# Tuning a nanobody against SulA

The target is the cell division inhibitor SulA from Pseudoteredinibacter.

Target sequence: MNQAMNQANYATSQQEQDVQHGLTELVVTHEQDNYLQWLLPMVAHFSQQHSDRWLTWVGAEDISKETLLRYGIDVSRLRIIRLRDKSDTLWATWEALAAGNSHMVISSPGVLGRHEYQQLKQASEIGNCQGLMLRMR

Starting nanobody, numbered sequentially along the chain: QVQLVESGGGLVRPGGSLRLSCAASGSQVYPWTLGWYRQAPGKQRELVARIARRAYMKYADSVKGRFTISRDNAKNAVYLQMNSLKPEDTAVYYCNATKLTQQHINYWGQGTQVTVSS

Computed backbone of the complex, before any changes:
């Protein structure tokens, strides 16, 4: 799954322009099918992008550093945001997308209504940050 | 470094209104999430309302429709308009500044008492 990361060929020579933003929803259809086995290789790919900015994962499950390293994830480039209240996931995702210090944000904010989706899309544009929204089914 | 100073608390009858103000000084707080929490005697501190940048607000269910949070970035201030006050709104109200993605960084005011009583 590398569609969002192929945007490097889209780069412009203009110093102030960066075209790497947008939201992608990924539907996860089996909660109990150890979905991390396919997700973590994708995270590893994103963590190895040549970028000065974070790969940020909002509300990630408790995943050991050993597991992250086993999948080839560059933990020096990965930031995990843990939330005291899961109901804050949507705003924390907005904050991470808009902050300008991540090239990609992974999050599970739940089912997004039209208004919520547009707010996150706007945050992605503001922060010039790709969003990968995991929708659990 | 951020300093937060609340004002506008007081005694009010049920059904009345108050407006709380929180002035921020020190480092620029404009990019922070600003909010109001309250703590009633014998209870845990609870979120009342938060506002992050202009458009994103969250309210506790018990105050929706009665309280309105707003911010004035030019004055570096956040406000809580409290209408239709009830005795259960009695509490010390605290102003807060934080970032949800950096939750260990929090600034709190000293609090202002709101008392709703006949």
């Amino acid at each position: 799954m590398n569609q969002a990361m192929n945007q490097a060929n889209y780069a412009t020579s203009q110093q102030e322009q960066d075209v790497q933003h947008g939201l992608t929803e990924l539907v996860v259809t089996h909660e109990q099918d150890n979905y991390l086995q396919w997700l973590l290789p994708m995270v590893a790919h994103f963590s190895q992008q040549h970028s000065d900015r974070w790969l940020t994962w909002v509300g990630a499950e408790d995943i050991s550093k050993e597991t992250l390293l086993r999948y080839g994830i560059d933990v020096s480039r990965l930031r995990i945001i843990r939330l005291r209240d899961k109901s804050d996931t949507l705003w924390a995702t907005w904050e991470a997308l808009a902050a300008g210090n991540s090239h990609m944000v992974i999050s599970s904010p739940g089912v997004l209504g039209r208004h919520e989706y547009q707010q996150l899309k706007q945050a992605s544009e503001i922060g010039n940050c790709q969003g990968l929204m995991l929708r659990m089914r | 470094q951020v300093q937060l100073v609340e004002s506008g608390g007081g005694l009010v009858r049920p059904g009345g209104s108050l407006r709380l103000s929180c002035a921020a000084s020190g480092s620029q707080v404009y990019p922070w999430t600003l909010g109001w929490y309250r703590q009633a005697p014998g209870k845990q501190r609870e979120l009342v309302a938060r506002i992050a940048r202009r458009a994103y607000m969250k309210y506790a269910d018990s105050v929706k429709g009665r309280f309105t949070i707003s911010r004035d970035n030019a004055k570096n201030a956040v406000y809580l308009q409290m209408n239709s006050l009830k005795p259960e709104d009695t509490a010390v109200y605290y102003c807060n500044a934080t970032k949800l993605t950096q939750q260990h960084i929090n600034y709190w005011g000293q609090g202002t008492q709101v008392t709703v009583s006949s």

Every structure and binding effect here is computed, not measured.

## R53K + Y56G + L100V

R53K + Y56G + L100V ranks lower than the starting design, which remains the parent for further mutations. In that parent, binder Arg53 rests on SulA's Trp94, while binder Tyr56 and Leu100 meet SulA's Trp91. The candidate has no reliable pose, but glycine and valine plausibly leave that tryptophan less covered.

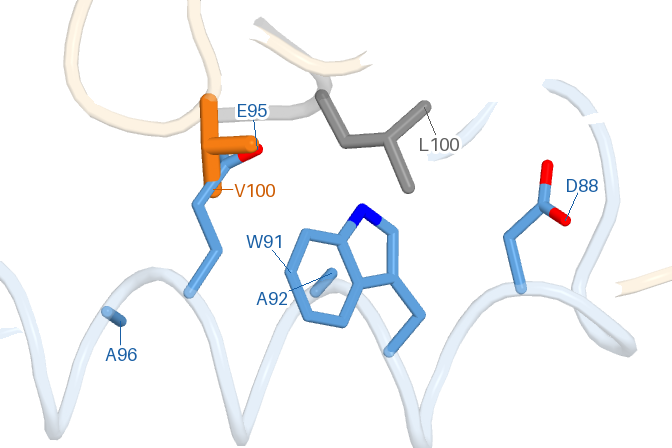
L100V laid onto the parent's pose near SulA's Asp88, Trp91 and Glu95, with the old side chain gray, the new one orange and target residues blue. These views use one predicted model apiece and draw its polar contacts as dashes; only those that persist from model to model count as bonds in the text.

## K58Y + L100S

The calculation disfavors K58Y + L100S. The parent's Lys58 hydrogen-bonds to SulA's Ser87 and forms a salt bridge with its Asp88. Tyrosine lacks that charge, and serine lacks leucine's nonpolar bulk. Either could matter, though the new contacts are uncertain.

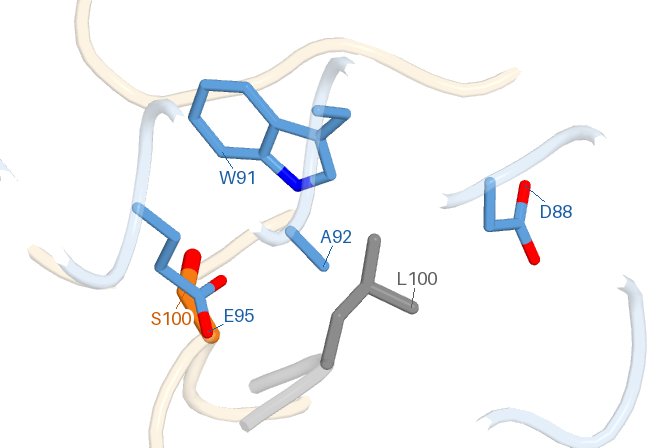
L100S on the parent's pose, beside SulA's Asp88, Trp91, Ala92 and Glu95.

## Y56L + T101G + Q103R

Y56L + T101G + Q103R is predicted to be damaging. It removes the binder's Tyr56 ring from SulA's Trp91, and the Thr101 side chain that hydrogen-bonds to SulA's Glu95. Binder Gln103 only grazes the target loop from Arg82 to Arg84, where another arginine might be repelled. Without a dependable pose, the cause stays open.

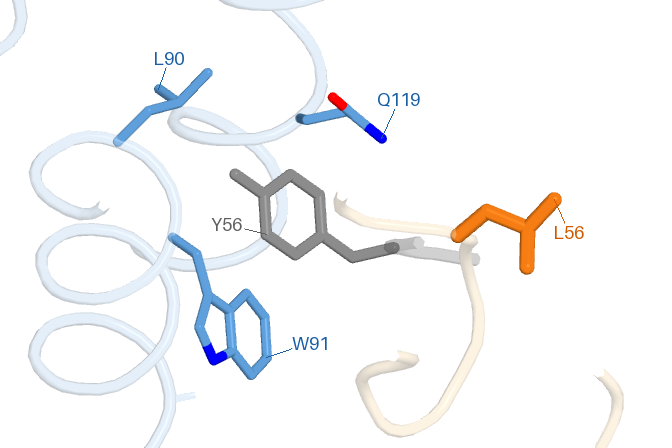
Y56L on the parent's pose, near SulA's Leu90, Trp91 and Gln119.

## A52K + Y56K + T101F

A52K + Y56K + T101F ranks below the parent. Binder Ala52 and Tyr56 both lie against SulA's Trp91, and lysines would bring like charges together there. Phenylalanine may also crowd the spot Thr101 occupies by SulA's Ile81, Glu95 and Ala96. These are inferences, since the candidate cannot be placed reliably.

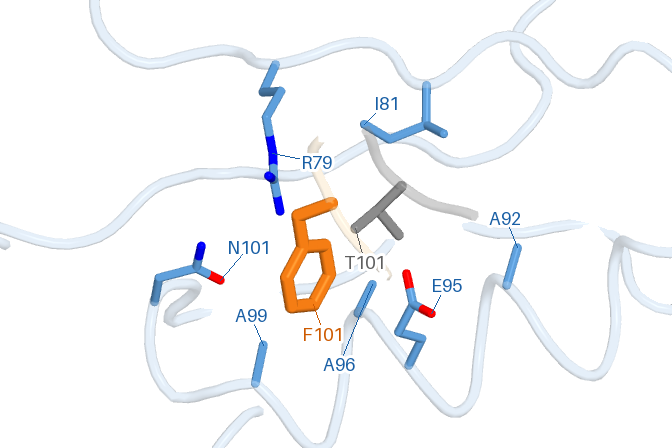
T101F on the parent's pose, among SulA's Ile81, Glu95 and Ala96.

## R50Q + R53K + Y56F

R50Q + R53K + Y56F is disfavored, with no clear binding geometry. Glutamine cannot keep the salt bridge from binder Arg50 to SulA's Asp88. The other mutations are conservative, but they alter side chains touching SulA's Trp94 and Trp91, so the lost charge cannot take the blame alone.

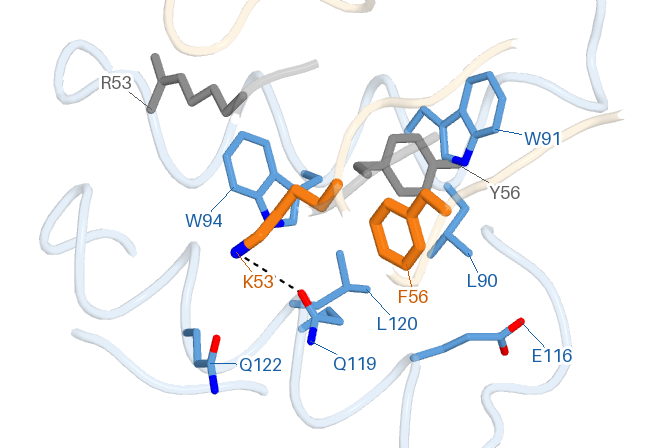
Y56F and R53K, with SulA's Leu90, Trp91, Trp94 and Gln119.

## T101G + Q102E + H104I

T101G + Q102E + H104I is predicted to be advantageous and becomes the parent. Binder His104 has no steady contact, whereas Ile104 packs against SulA's Ile81 and Trp91. Gly101 trades threonine's contacts for a backbone hydrogen bond to SulA's Arg79, and Glu102 only brushes the target.

The pose shifts, bringing binder Thr33 and Arg50 against SulA's Trp91, while binder Lys58 loses its hydrogen bond and salt bridge. Added nonpolar packing may outweigh those losses, though no mutation is tested alone.

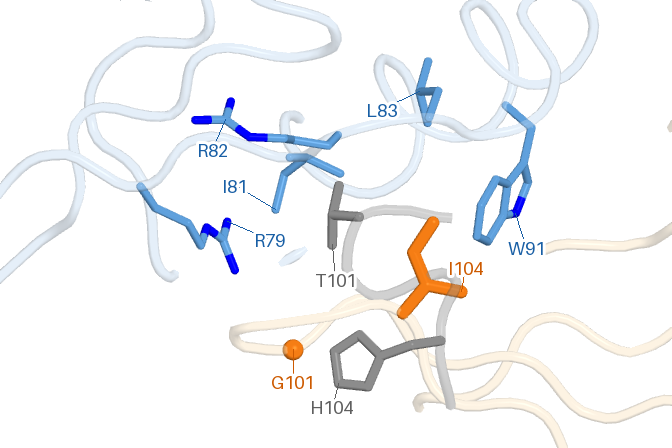
T101G and H104I near SulA's Arg79, Ile81 and Trp91, with the old binder laid onto the new pose.

## Y56M + L100Y

Y56M + L100Y ranks lower than the new parent. There, binder Tyr56 spans SulA's Trp91, Trp94 and Gln119, and binder Leu100 sits against SulA's Ile81, Glu95 and Ala96. The candidate removes a ring at one site and adds one at the other, but yields no trustworthy contacts to explain the result.

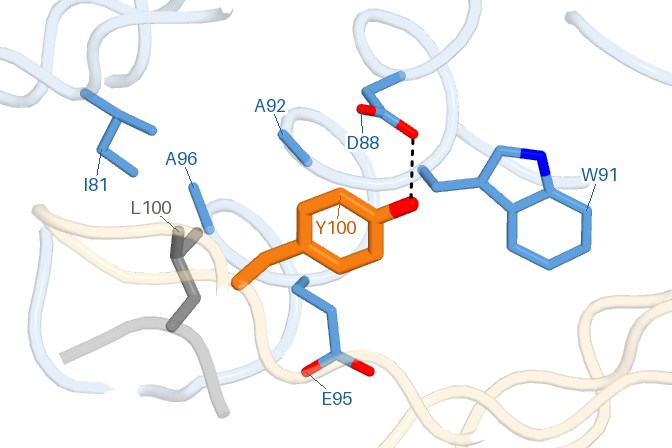
L100Y beside SulA's Ile81, Asp88, Trp91 and Glu95.

## A55R + Y56L

The calculation disfavors A55R + Y56L. Binder Ala55 and Tyr56 both touch SulA's Trp94. A long, charged arginine may fit poorly where alanine sits, and branched leucine may not reproduce tyrosine's reach, but the candidate's placement is unresolved.

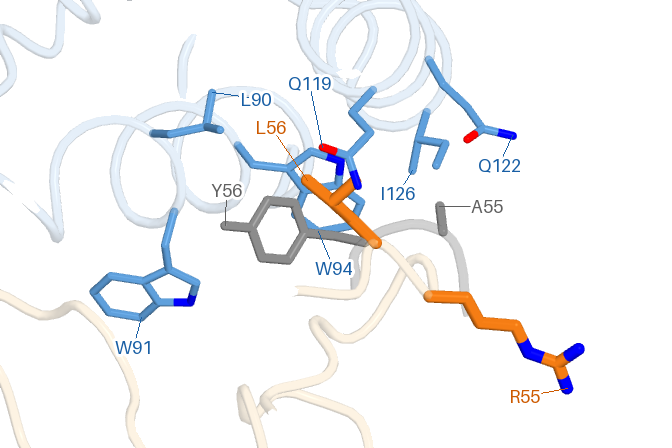
Y56L and A55R on the parent's pose, near SulA's Trp91, Trp94 and Gln119.

## T33V + M57T

T33V + M57T is predicted to be strongly damaging. Binder Thr33 hydrogen-bonds to SulA's Trp91 and Glu95, and valine keeps its shape without its hydroxyl. Binder Met57 bonds to SulA's Gln119 through the backbone, which threonine might reposition. No reliable pose separates these possibilities.

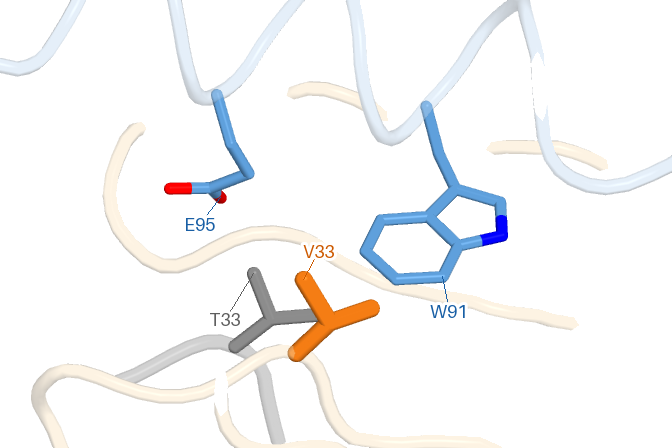
T33V next to SulA's Trp91 and Glu95.

## A52S + Y56M

A52S + Y56M ranks far lower. In the parent, both positions help cover SulA's Trp94. Serine adds a hydroxyl that may be costly to bury, while methionine replaces a rigid ring with a flexible chain. With the new geometry uncertain, the size of the drop is unexplained.

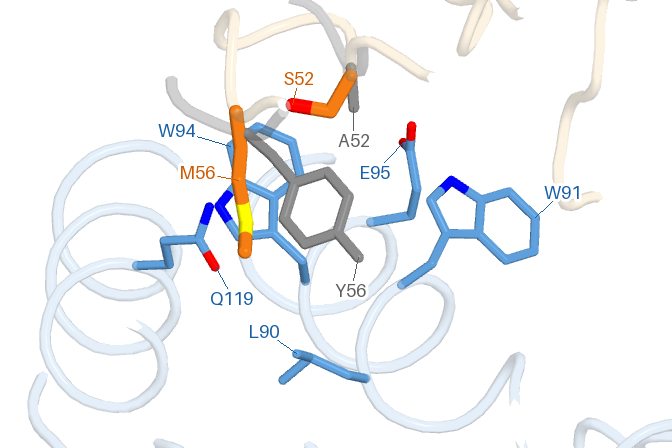
Y56M and A52S on the parent's pose, by SulA's Trp91, Trp94 and Gln119.

## R53S + L100Y

R53S + L100Y is strongly favored by the calculation, and both mutations carry forward. The pose shifts. Where Leu100 meets SulA's Ile81, Glu95 and Ala96, Tyr100 lies along its Asp88, Trp91, Ala92 and Glu95, hydrogen-bonding to Asp88 and, through the backbone, to Glu95. Binder Ser53 gives up arginine's salt bridge to Glu95 and settles against SulA's Trp94, while binder Thr33 loses its hydrogen bonds.

A ring with a polar tip seems well suited to this partly aromatic, partly acidic helix. Yet L100Y ranks lower when paired with Y56M, so its partner matters.

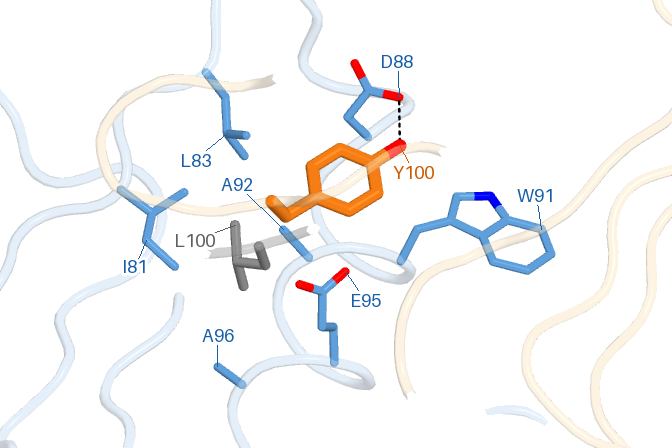
L100Y among SulA's Asp88, Trp91, Ala92 and Glu95.

## R50S + A52G + Y56S

R50S + A52G + Y56S is predicted to be severely damaging. All these parent side chains touch SulA's Trp91, and Arg50 also pairs with its Asp88. Shrinking them together probably strips away much of the binder's contact surface, and no convincing pose emerges.

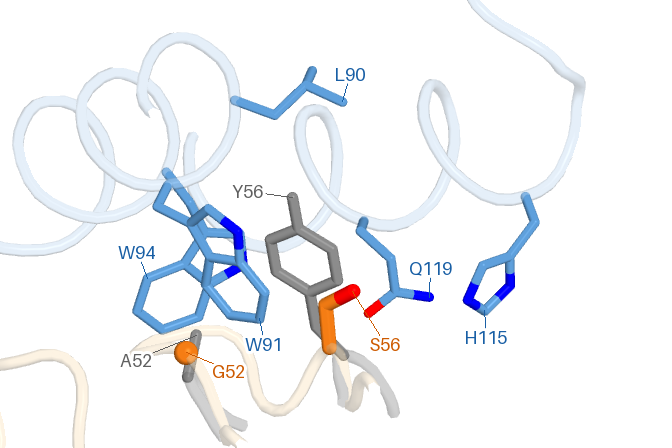
Y56S and A52G on the parent's pose, near SulA's Leu90, Trp91 and Trp94.

## Y56M + N106E

Y56M + N106E ranks higher and becomes the parent. Binder Met56 keeps tyrosine's contacts with SulA's Leu90, Trp91, Trp94 and Gln119. Asn106 has no stable partner, but Glu106 forms a salt bridge with SulA's Arg84. Nearby, binder Gly101 gains a backbone-to-backbone hydrogen bond with SulA's Arg82, and binder Ile104 meets Arg84.

This closer hold on the target loop may explain the gain, even though binder Arg50 now sits near the like charge of Arg84.

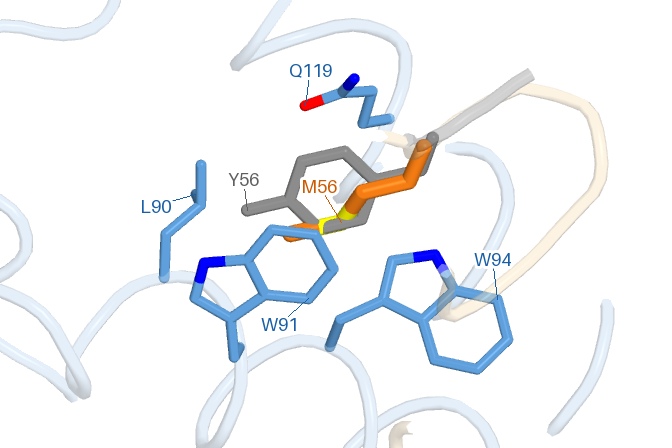
Y56M against SulA's Leu90, Trp91, Trp94 and Gln119.

## Y100H + G101V + E102A

The calculation strongly disfavors Y100H + G101V + E102A. Binder His100 stays on the helix and adds a hydrogen bond to SulA's Glu95, but loses tyrosine's contact with Asp88. Val101 loses glycine's backbone bond to SulA's Arg82, and binder position 102 remains marginal. The lost bonds are plausible causes.

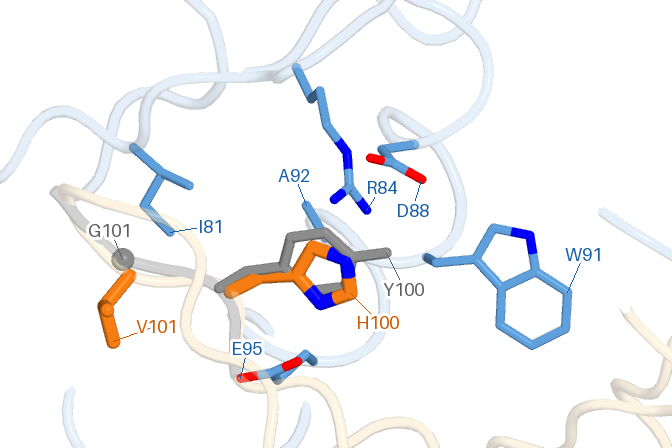
Y100H and G101V near SulA's Ile81, Asp88, Trp91 and Glu95.

## T33L + R50V + T98W

T33L + R50V + T98W ranks far below the parent. Binder Thr33 and Arg50 rest on SulA's Trp91, while binder Thr98 skims its Arg84 and Glu95. Larger leucine and tryptophan may crowd the interface as valine shortens a contact, though the model cannot settle on a pose.

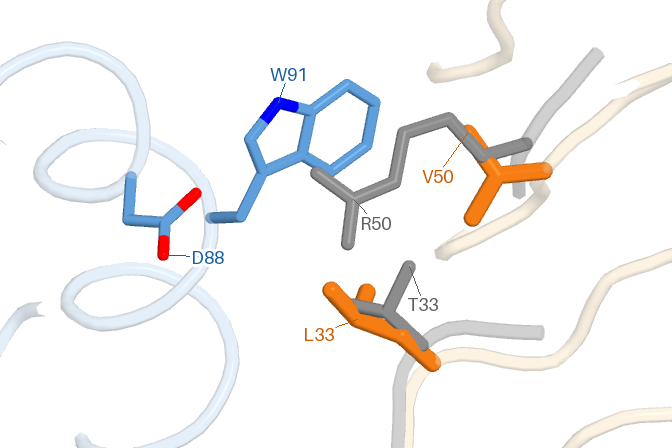
R50V and T33L beside SulA's Asp88 and Trp91.

## Y100V + E106H

Y100V + E106H is predicted to be highly damaging. Binder Val100 touches SulA's Ile81, Ala92 and Glu95 but no longer reaches Asp88 or Trp91. His106 loses the salt bridge to SulA's Arg84, and binder Ile104 slips off that residue too. The hold on both helix and loop appears to suffer.

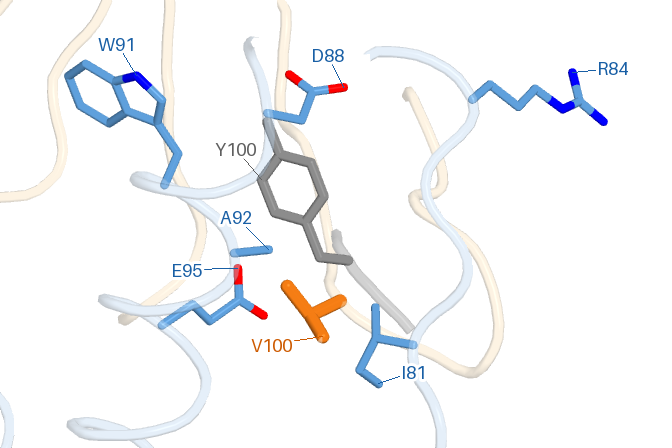
Y100V with SulA's Ile81, Asp88, Trp91 and Glu95.

## P31R + G101M

P31R + G101M is disfavored. Binder Pro31 sits against SulA's Ala99, which Arg31 merely grazes, and Met101 loses the backbone bond to SulA's Arg82. A new salt bridge from binder Lys99 to target Glu95 apparently cannot compensate. As with valine, a side chain at binder position 101 may hinder the backbone's approach.

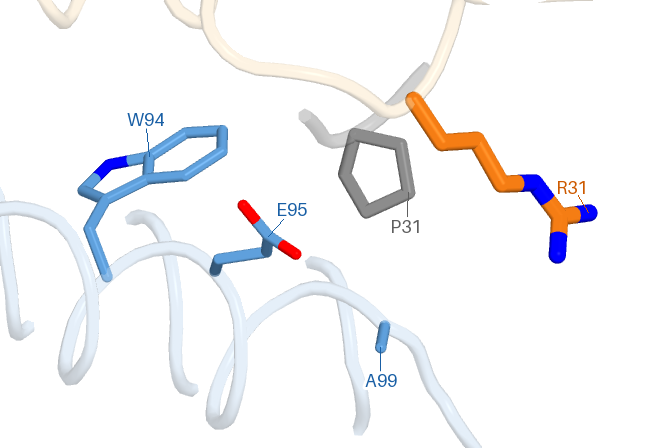
P31R near SulA's Trp94, Glu95 and Ala99.

## R50V + I104Y

R50V + I104Y ranks much lower. Binder Val50 still touches SulA's Trp91 and removes the like charge near its Arg84. Tyr104 hydrogen-bonds to Arg84 but gives up isoleucine's packing with SulA's Arg82 and Leu83. Binder Thr33 also leaves Trp91, and Tyr100 loses its bond to SulA's Asp88, suggesting that the disruption spreads beyond the mutated sites.

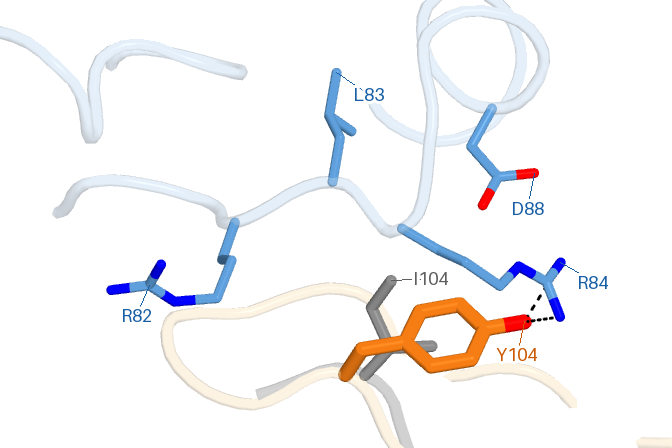
I104Y beside SulA's Arg82, Leu83, Arg84 and Asp88.

## The resulting design

The best design carries R53S + Y56M + L100Y + T101G + Q102E + H104I + N106E. It ranks far higher than the start, with a confidently predicted interface.

Final sequence: QVQLVESGGGLVRPGGSLRLSCAASGSQVYPWTLGWYRQAPGKQRELVARIASRAMMKYADSVKGRFTISRDNAKNAVYLQMNSLKPEDTAVYYCNATKYGEQIIEYWGQGTQVTVSS

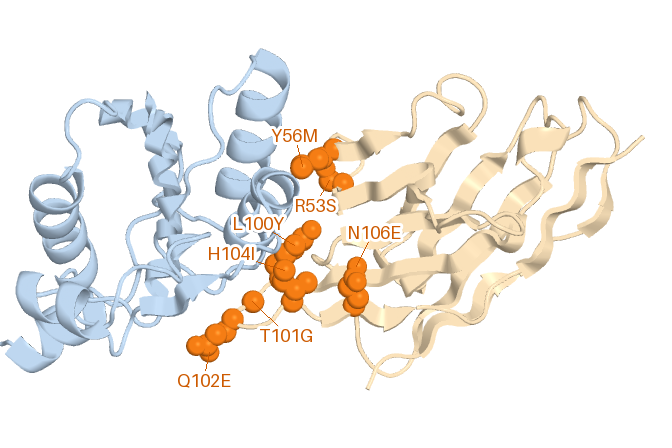
The whole final complex, with SulA pale blue, the binder pale orange and side chains that differ from the start as orange spheres.

## What SulA wants from a binder

The predictions favor covering SulA's Trp91 and Trp94. The binder does this with compact Thr33, Ala52 and Ser53, the longer Arg50, and a sizable, largely nonpolar residue at 56, either tyrosine or, alongside Glu106, methionine. In the final pose, tyrosine suits binder position 100, reaching both Trp91 and Asp88 on the target.

Along SulA's loop from Arg82 to Arg84, the favored binder offers glycine at 101 for backbone pairing, isoleucine at 104 for packing and glutamate at 106 for a salt bridge.

The calculations argue against stripping side chains from around the tryptophans, shrinking binder position 100, enlarging Gly101 or trading broad packing for an isolated polar bond. Because every candidate combines mutations, these preferences are best read as belonging to combinations and the poses they produce.